Client: The target is Fdx4, from Desulfobacterales, possibly a single domain of it: MSYTIKDECIGCEVCKRLCPVDAIYGEKETVQKIDDALCIDCGACGKICPKGAIYDNFGVQCEIVKRSKWDRPRFNLSQCTACLSCVEICPVQCILIPDIETVEKDRLYPYLDDNKICIGCGFCELKCPVEAITMIS

The starting nanobody, numbered sequentially rather than by an antibody scheme, is: QVQLQESGGGLVQAGGSLRLSCAASGSSISSYRMGWYRQAPGKLRELVAAIDTKGSTIYADSVKGRFTISRDNAKNTVYLQMNSLKAEDTAVYYCNAYRRADGILDHYWGQGTQVTVSS

Predicted complex (target, then binder):
């Protein structure tokens, strides 16, 4: 039920370094493995693999995506209720709450801290109860 | 890490007062922004009040002038004084702790305490 790594893998370990839950293991230059008990199905490993060695939880081979084209959340603040569900679900903690002294309003709206940290998983969009988050590339 | 336990909820008549407490354990709250959120049945969780490490506060419009958040770092406890209660204040109230340091986000919730305001 998780992502898997197959024999196209050359053991470069880029997926291992990226994994937000440290689910990927193996020796350098050998076929790496995914611990299915730890995997959260975020898909980041499939997008980064230069050999197409990673297969999704339906057995479909993942395609590499240029890092600059990975999706990022955009927040529609007119709909946002500041409930913080997106802060809680983010596996890389890239969604933050502003400092009280920096806000001019009575709400602490979440925001994306640094585009480089986001892995484009879309969990924040999925968990938003008011559809205030849209993933864009 | 930080465990949060709310207390002080209960049934109260409209116009009455309650004081909620949030006792923290496992770590000091002195470096945390602390807050109270609430959730009524069928509604989304919303901010009630928050207080940062420097004592600056923010309140939802619906509670301004009626509720006061305070912190006592020596007792590792945060309070919400609720005055002039209305039926619309009926909800489960949750304590919240938030801190971001060195790229690490620490974010914790309590289990909640029920406040019921009878008319």
């Amino acid at each position: 039920m998780s992502y898997t790594i197959k024999d196209e893998c050359i053991g470069c370990e880029v997926c291992k370094r990226l994994c937000p839950v440290d689910a990927i293991y193996g020796e350098k230059e050998t076929v790496q493995k995914i611990d299915d008990a730890l995997c959260i199905d975020c898909g980041a490993c499939g997008k980064i693999c230069p050999k197409g060695a990673i297969y999704d939880n339906f057995g479909v081979q993942c395609e590499i995506v240029k890092r600059s084209k990975w999706d990022r959340p955009r927040f529609n603040l007119s709909q946002c209720t500041a409930c913080l569900s997106c802060v809680e679900i983010c596996p890389v903690q890239c969604i933050l709450i502003p400092d009280i002294e920096t806000v001019e309003k009575d709400r602490l709206y979440p925001y994306l801290d640094d585009n480089k940290i986001c892995i484009g998983c879309g969990f924040c969009e999925l968990k938003c109860p008011v559809e205030a988050i849209t993933m864009i590339s | 890490q930080v465990q949060l336990q709310e207390s002080g909820g209960g049934l109260v008549q409209a116009g009455g007062s309650l004081r909620l407490s949030c006792a923290a354990s496992g770590s000091s709250i002195s470096s945390y922004r602390m807050g109270w959120y609430r959730q009524a049945p069928g509604k989304l969780r919303e901010l009630v009040a928050a207080i940062d490490t420097k004592g600056s506060t923010i309140y939802a419009d619906s509670v301004k002038g009626r509720f006061t958040i305070s912190r006592d770092n020596a007792k590792n406890t945060v309070y919400l004084q609720m005055n002039s209660l209305k039926a619309e204040d009926t909800a489960v109230y949750y304590c919240n702790a938030y801190r971001r340091a060195d790229g690490i986000l620490d974010h914790y919730w309590g289990q909640g305490t029920q406040v019921t305001v009878s008319s």

Where do they meet?

Consultant: The site combines hydrophobic target residues, including L84, V87, L96, I97, I100 and L108, with acidic ones such as E88, E101, D106 and D113. The binder covers it with its CDR loops and a framework face. All structures and binding changes here come from computation, not experiment.

Client: What happens with R33->Y in CDR1 and L105->N in CDR3?

Consultant: The pair is predicted to be strongly deleterious. Originally, R33 rests against target I100 and L108, while L105 touches target Q93 and hydrogen-bonds to it through the backbone. The variant has no reliable pose, so the starting design remains the incumbent.

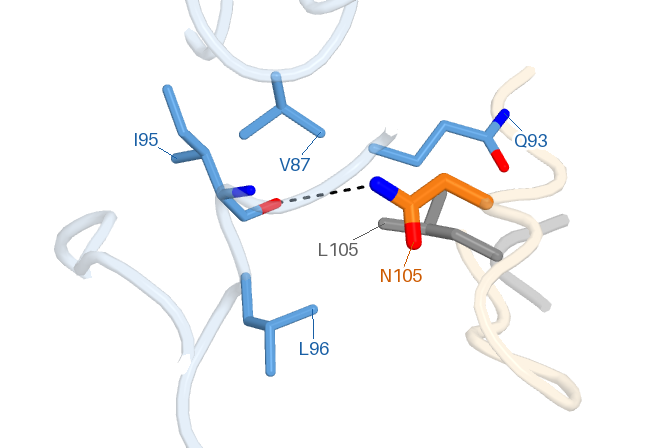
L105->N near target V87, Q93, I95 and L96, with the old side chain gray, the new one orange and target residues blue. Throughout, dashed lines are the polar contacts of just the one model drawn; the text follows the consensus of the predictions, so the two can differ.

Client: And G103->R in CDR3?

Consultant: It is predicted to be neutral, and is not kept. Glycine grazes target Q93, arginine merely grazes target I117, and binder R33 loses target L108. The long side chain apparently finds little to hold.

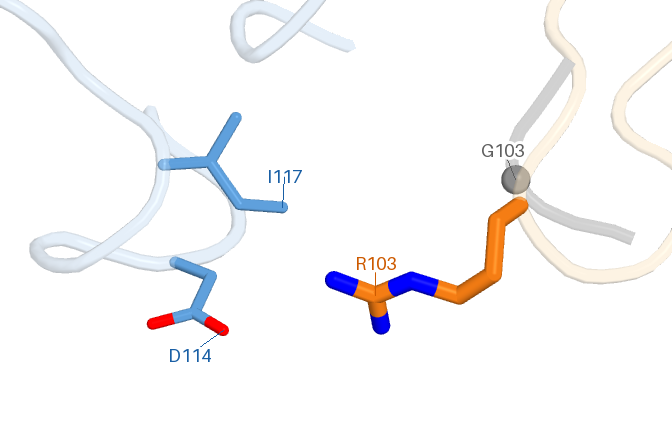
G103->R beside target D114 and I117.

Client: How does H107->M in CDR3 fare?

Consultant: It is predicted to improve binding and becomes the incumbent. Histidine lies against target L84 and V87, methionine against V87 and E88. A flexible, nonpolar chain plausibly fits this largely hydrophobic patch better than a polar ring.

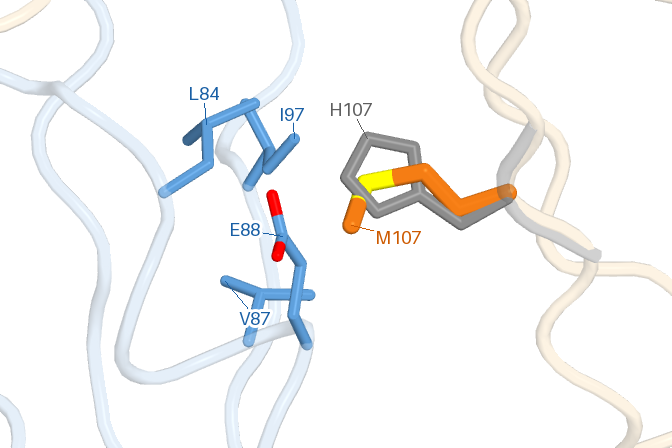
H107->M among target L84, V87, E88 and I97.

Client: What about I58->Y in CDR2 with M107->R?

Consultant: Predicted affinity is far lower, so neither stays. I58 covers target I100 and L108, and M107 covers V87 and E88, but the variant cannot be placed with confidence. A charge beside V87 could be costly, though this pair alone cannot show that.

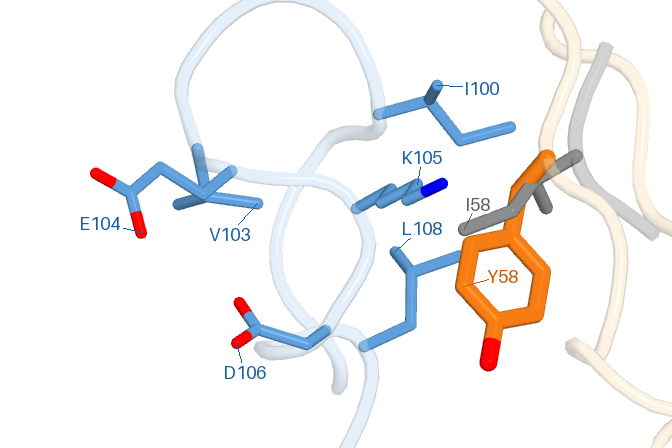
I58->Y near target I100, D106 and L108.

Client: Y98->V, in CDR3?

Consultant: It is far inferior by the score and is dropped. Tyrosine lies against target I97 and hydrogen-bonds to its backbone; valine touches target L84 instead. Binder R100 also loses its salt bridge to target D113, and R45 its packing against target C83, suggesting that tyrosine steadies the wider interface.

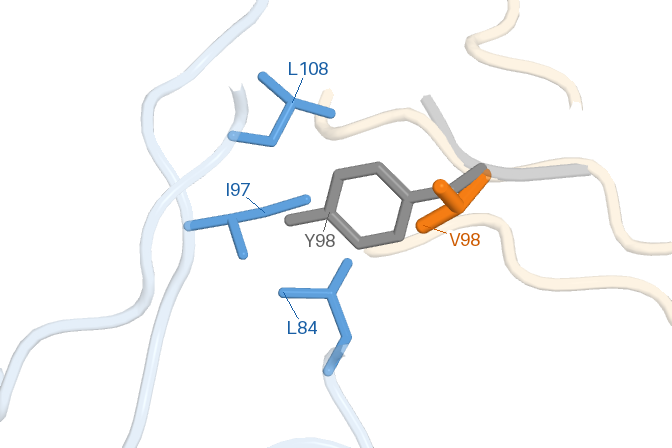
Y98->V with target L84, I97 and L108, the old binder laid onto the new pose.

Client: Suppose CDR2 takes T57->I and I58->E.

Consultant: Together they are predicted to impair binding severely, and are discarded. T57 only brushes target I100, whereas I58 sits against I100 and L108. No dependable pose emerges. Glutamate may be unwelcome on a hydrophobic patch near acidic target D106, but its effect is not isolated.

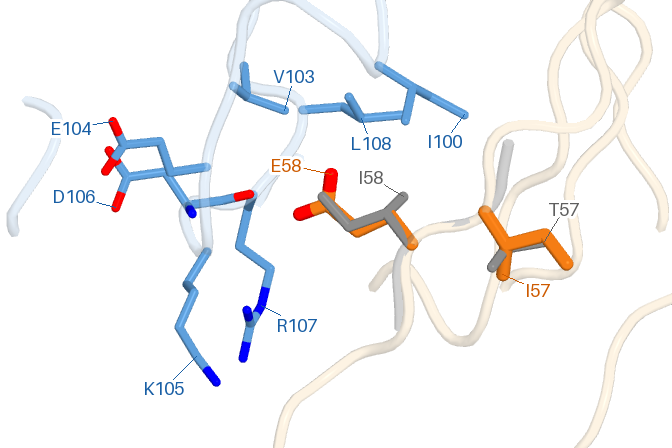
T57->I and I58->E near target I100, D106 and L108, the variant laid onto the earlier design's pose.

Client: What does Y98->F do?

Consultant: It is predicted to be highly deleterious, so tyrosine stays. The variant has no trustworthy pose. Since phenylalanine lacks only the hydroxyl, the hydrogen bond to the backbone of target I97 probably matters, beyond the ring's packing.

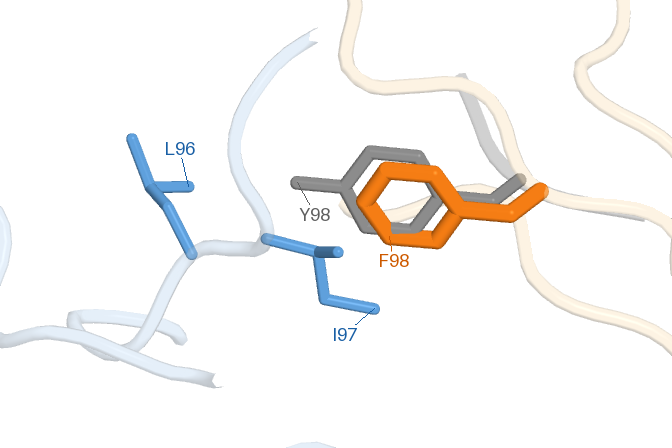
Y98->F beside target L96 and I97.

Client: And I58->Y with I104->R in CDR3?

Consultant: Predicted affinity is higher, making this the incumbent. Tyrosine keeps isoleucine's contacts with target I100 and L108, and adds packing against D106 and a hydrogen bond to its backbone. I104 has no stable partner, and arginine only skims target Q93. Binder L47 gains a backbone bond with target T81, and M107 reaches target L84. Credit cannot be divided, but tyrosine's acceptability here points to M107->R as the earlier problem.

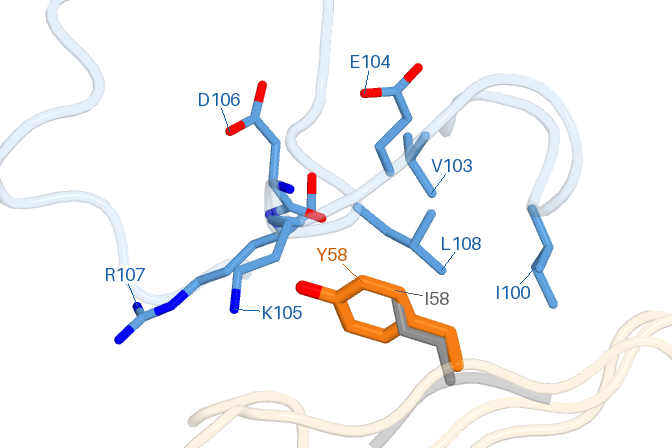
I58->Y with target I100, D106 and L108.

Client: How about D52->N in CDR2 with L105->G?

Consultant: The combination is predicted to be beneficial and is carried forward. D52 touches target I100 but sits near the like charge of E101; uncharged asparagine hydrogen-bonds to target D99. Glycine gives up leucine's packing on target Q93 and L96, yet adds a backbone-to-backbone bond with Q93. Binder Y98 now reaches L96, and R104 engages target V92 and Q93, although framework L44 and R45 lose some contacts. Less repulsion and a closer-fitting loop may both contribute.

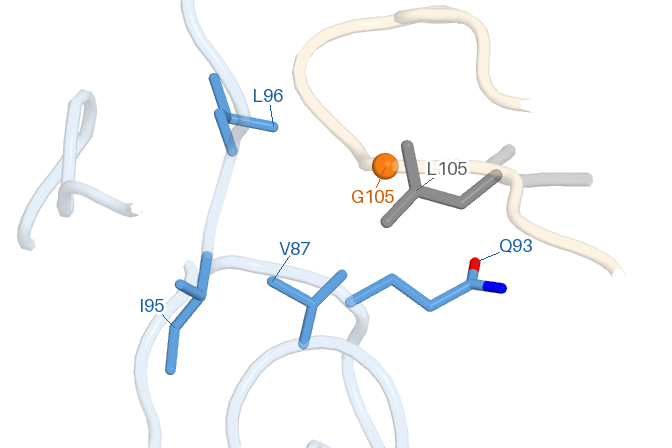
L105->G near target V87, Q93, I95 and L96.

Client: What does G103->R do in this background?

Consultant: It is inferior by the score and is not adopted. Glycine lightly touches target Q93, L96 and I117. Arginine forms salt bridges with target D113 and D114, and binder R100 gains a hydrogen bond to target Y111. These attractive-looking contacts do not explain the decline.

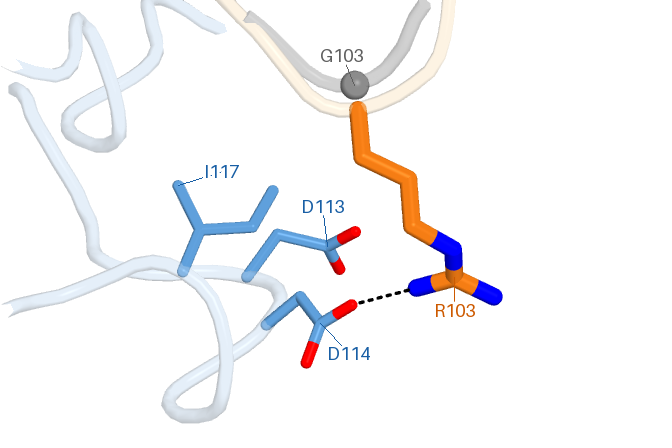
G103->R with target D113, D114 and I117.

Client: And N52->D with R104->D?

Consultant: Predicted affinity drops sharply, so the incumbent stands. Position 52 trades its bond to target D99 for contact with I100 and renewed proximity to E101. R104 bonds to the backbone of target V92 and lies along Q93 and I117; aspartate scarcely reaches Q93. Binder S56 loses its bond to E101, and G105 its backbone pairing with Q93. Added negative charge probably suits this acidic surface poorly.

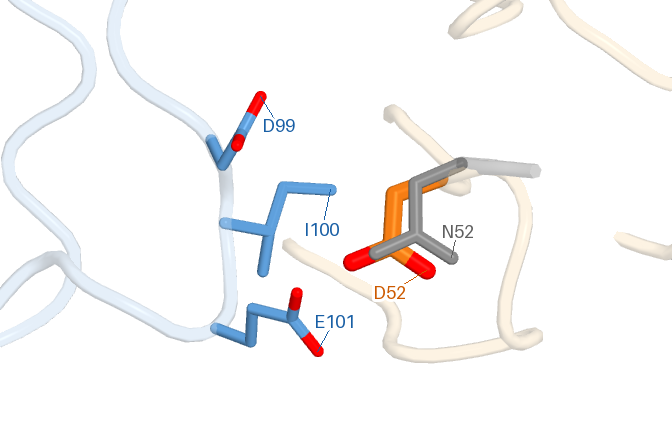
N52->D near target D99, I100 and E101.

Client: What of S56->R in CDR2 with R104->L?

Consultant: This variant is predicted to impair binding and is set aside. Serine hydrogen-bonds to target E101, while arginine only leans on I100 and E101, without a salt bridge. Leucine keeps the packing against target Q93 and I117 but cannot bond to the V92 backbone. Either lost bond could be responsible.

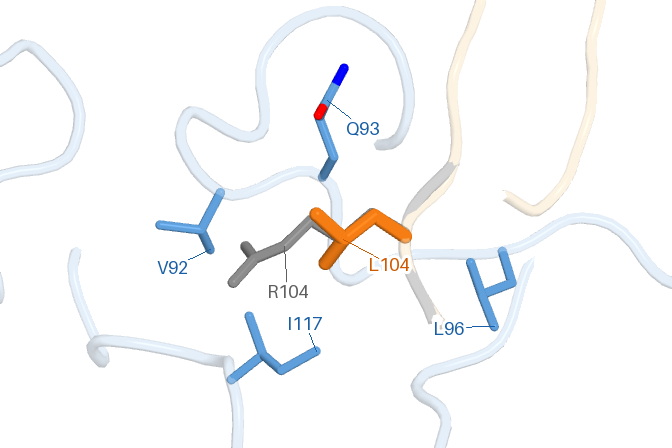
R104->L among target V92, Q93, L96 and I117.

Client: K54->Y in CDR2, together with Y98->Q?

Consultant: They are far inferior by the score, and neither is retained. K54 hardly meets target E101, and its replacement has no lasting contact. Glutamine at 98 still touches target I97 but loses the backbone bond and L96. Given the single substitutions at 98, that is the likelier cause.

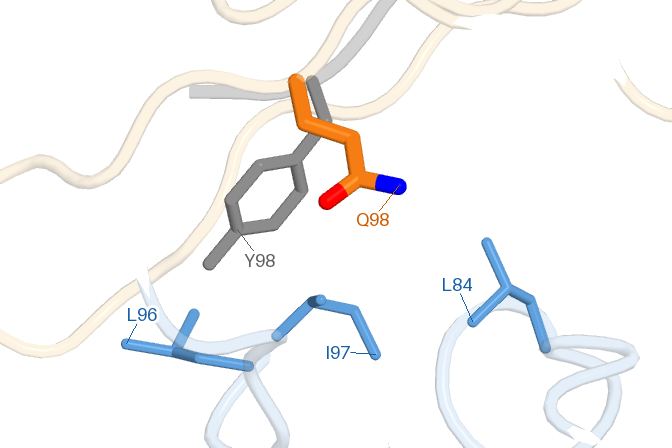
Y98->Q with target L84, L96 and I97.

Client: How do G103->H and M107->F do?

Consultant: The prediction is much lower affinity, leaving the incumbent unchanged. Histidine replaces glycine's glancing contacts with a hydrogen bond to target D113 and packing against D114. Phenylalanine keeps target L84 and V87 but exchanges E88 for I97. A rigid ring may fit less well than methionine, though the contacts give no clear explanation.

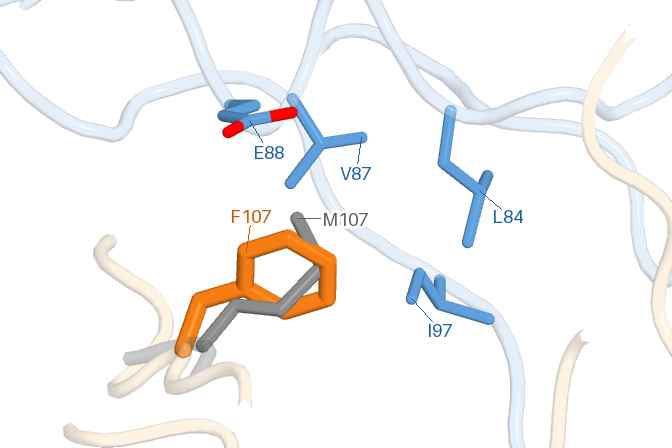
M107->F among target L84, V87, E88 and I97.

Client: And A101->E in the binder's CDR3?

Consultant: It is predicted to be neutral, so alanine stays. Neither side chain makes sustained contact with the target, which probably explains why an extra negative charge is tolerated here.

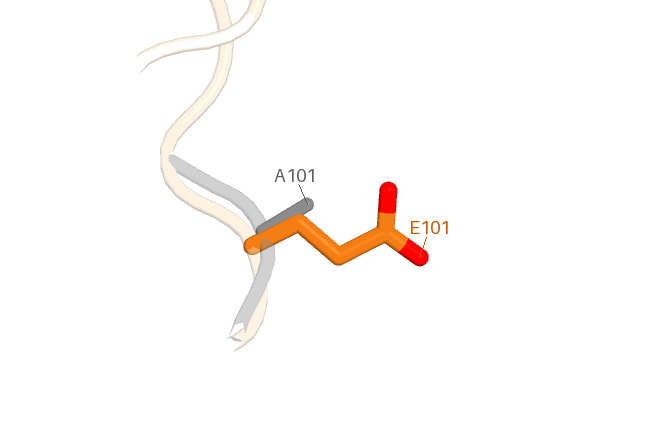
A101->E, with no target residue close enough to be drawn.

Client: What about R33->L with Y98->G?

Consultant: The pair is predicted to be severely deleterious and is rejected. Position 33 shifts from target I97 to I100, and glycine loses all of tyrosine's contacts. Binder R100 also lets go of target L96 and D113, and R104 of the V92 backbone. Removing the ring may unsettle CDR3 as a whole.

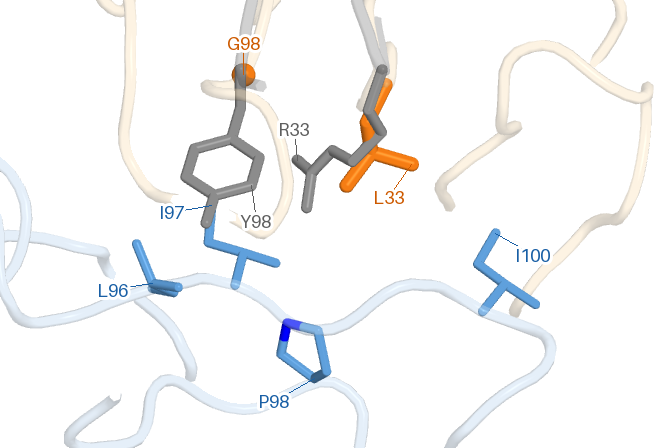
R33->L and Y98->G near target L96, I97, P98 and I100.

Client: Y98->I with R100->M, both in CDR3?

Consultant: Binding is predicted to be greatly impaired, so both are dropped. Isoleucine only brushes target L84 and I97, without tyrosine's hydrogen bond. Methionine keeps arginine's packing against target L96 but cannot form the D113 salt bridge. Binder R104 and G105 also lose bonds to the target backbone. The cost of R100->M alone remains unknown.

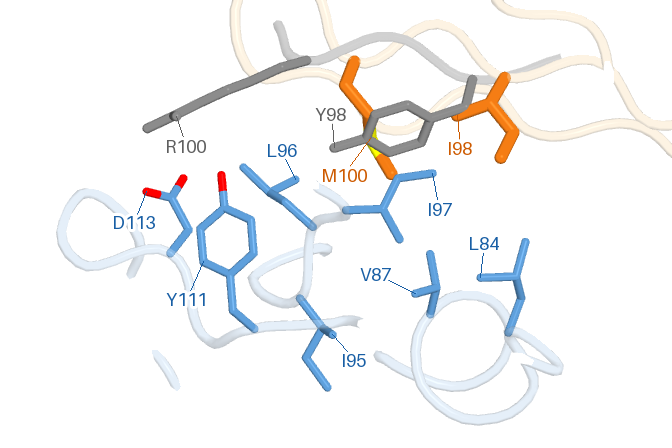
Y98->I and R100->M near target L84, L96, I97 and D113.

Client: And S56->G with Y98->H?

Consultant: This variant is far inferior by the score and is not kept. With no credible pose, its contacts are uncertain. Glycine lacks the hydroxyl that serine offers target E101, and histidine may be too short to reproduce tyrosine's bond to target I97.

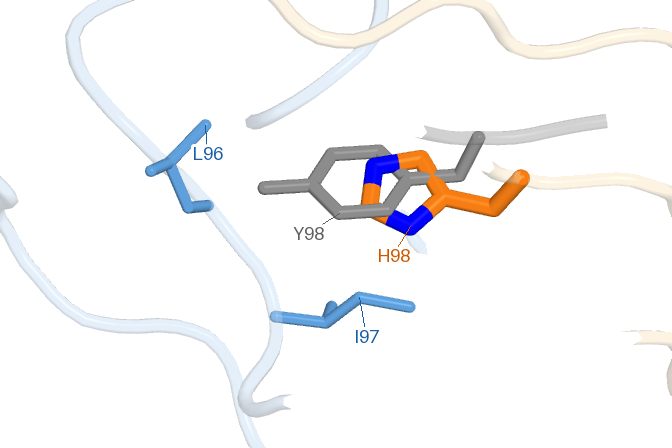
Y98->H beside target L96 and I97.

Client: Which design is best overall?

Consultant: The one carrying D52->N, I58->Y, I104->R, L105->G and H107->M. Its predicted affinity is far higher than the starting design's, and its interface is modelled with confidence.

Its sequence is: QVQLQESGGGLVQAGGSLRLSCAASGSSISSYRMGWYRQAPGKLRELVAAINTKGSTYYADSVKGRFTISRDNAKNTVYLQMNSLKAEDTAVYYCNAYRRADGRGDMYWGQGTQVTVSS

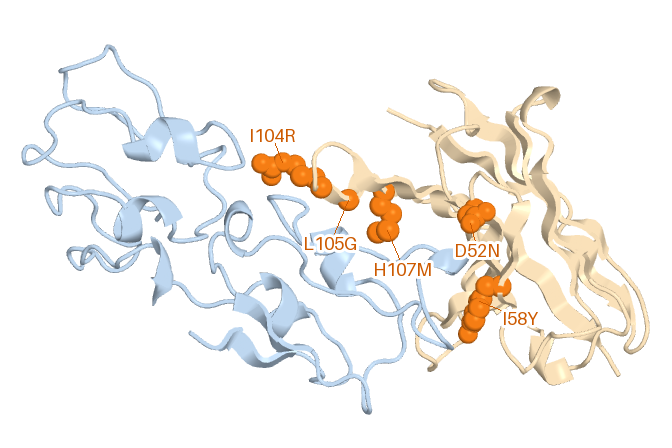
The final complex, with the target pale blue, the binder pale orange and side chains that differ from the start as orange spheres.

Client: What does this target want from a binder?

Consultant: The predictions most clearly favor tyrosine at binder position 98, lying against target L96 and I97 and bonding to the I97 backbone. They also favor flexible, nonpolar methionine at 107, over target L84, V87 and E88. Framework Y37 and W109 help cover L84, while binder R45 and R100 form salt bridges with target E88 and D113.

With less certainty, because these positions change in pairs, they favor tyrosine at 58 over target I100 and L108, small uncharged polar residues at 52 and 56 for target D99 and E101, arginine at 104 to reach the V92 backbone, and glycine at 105 against Q93.

They argue against replacing Y98, even with phenylalanine, and probably against acidic residues at 52, 58 or 104 and arginine or phenylalanine at 107. Enlarging G103 brings no predicted gain, even when it adds salt bridges.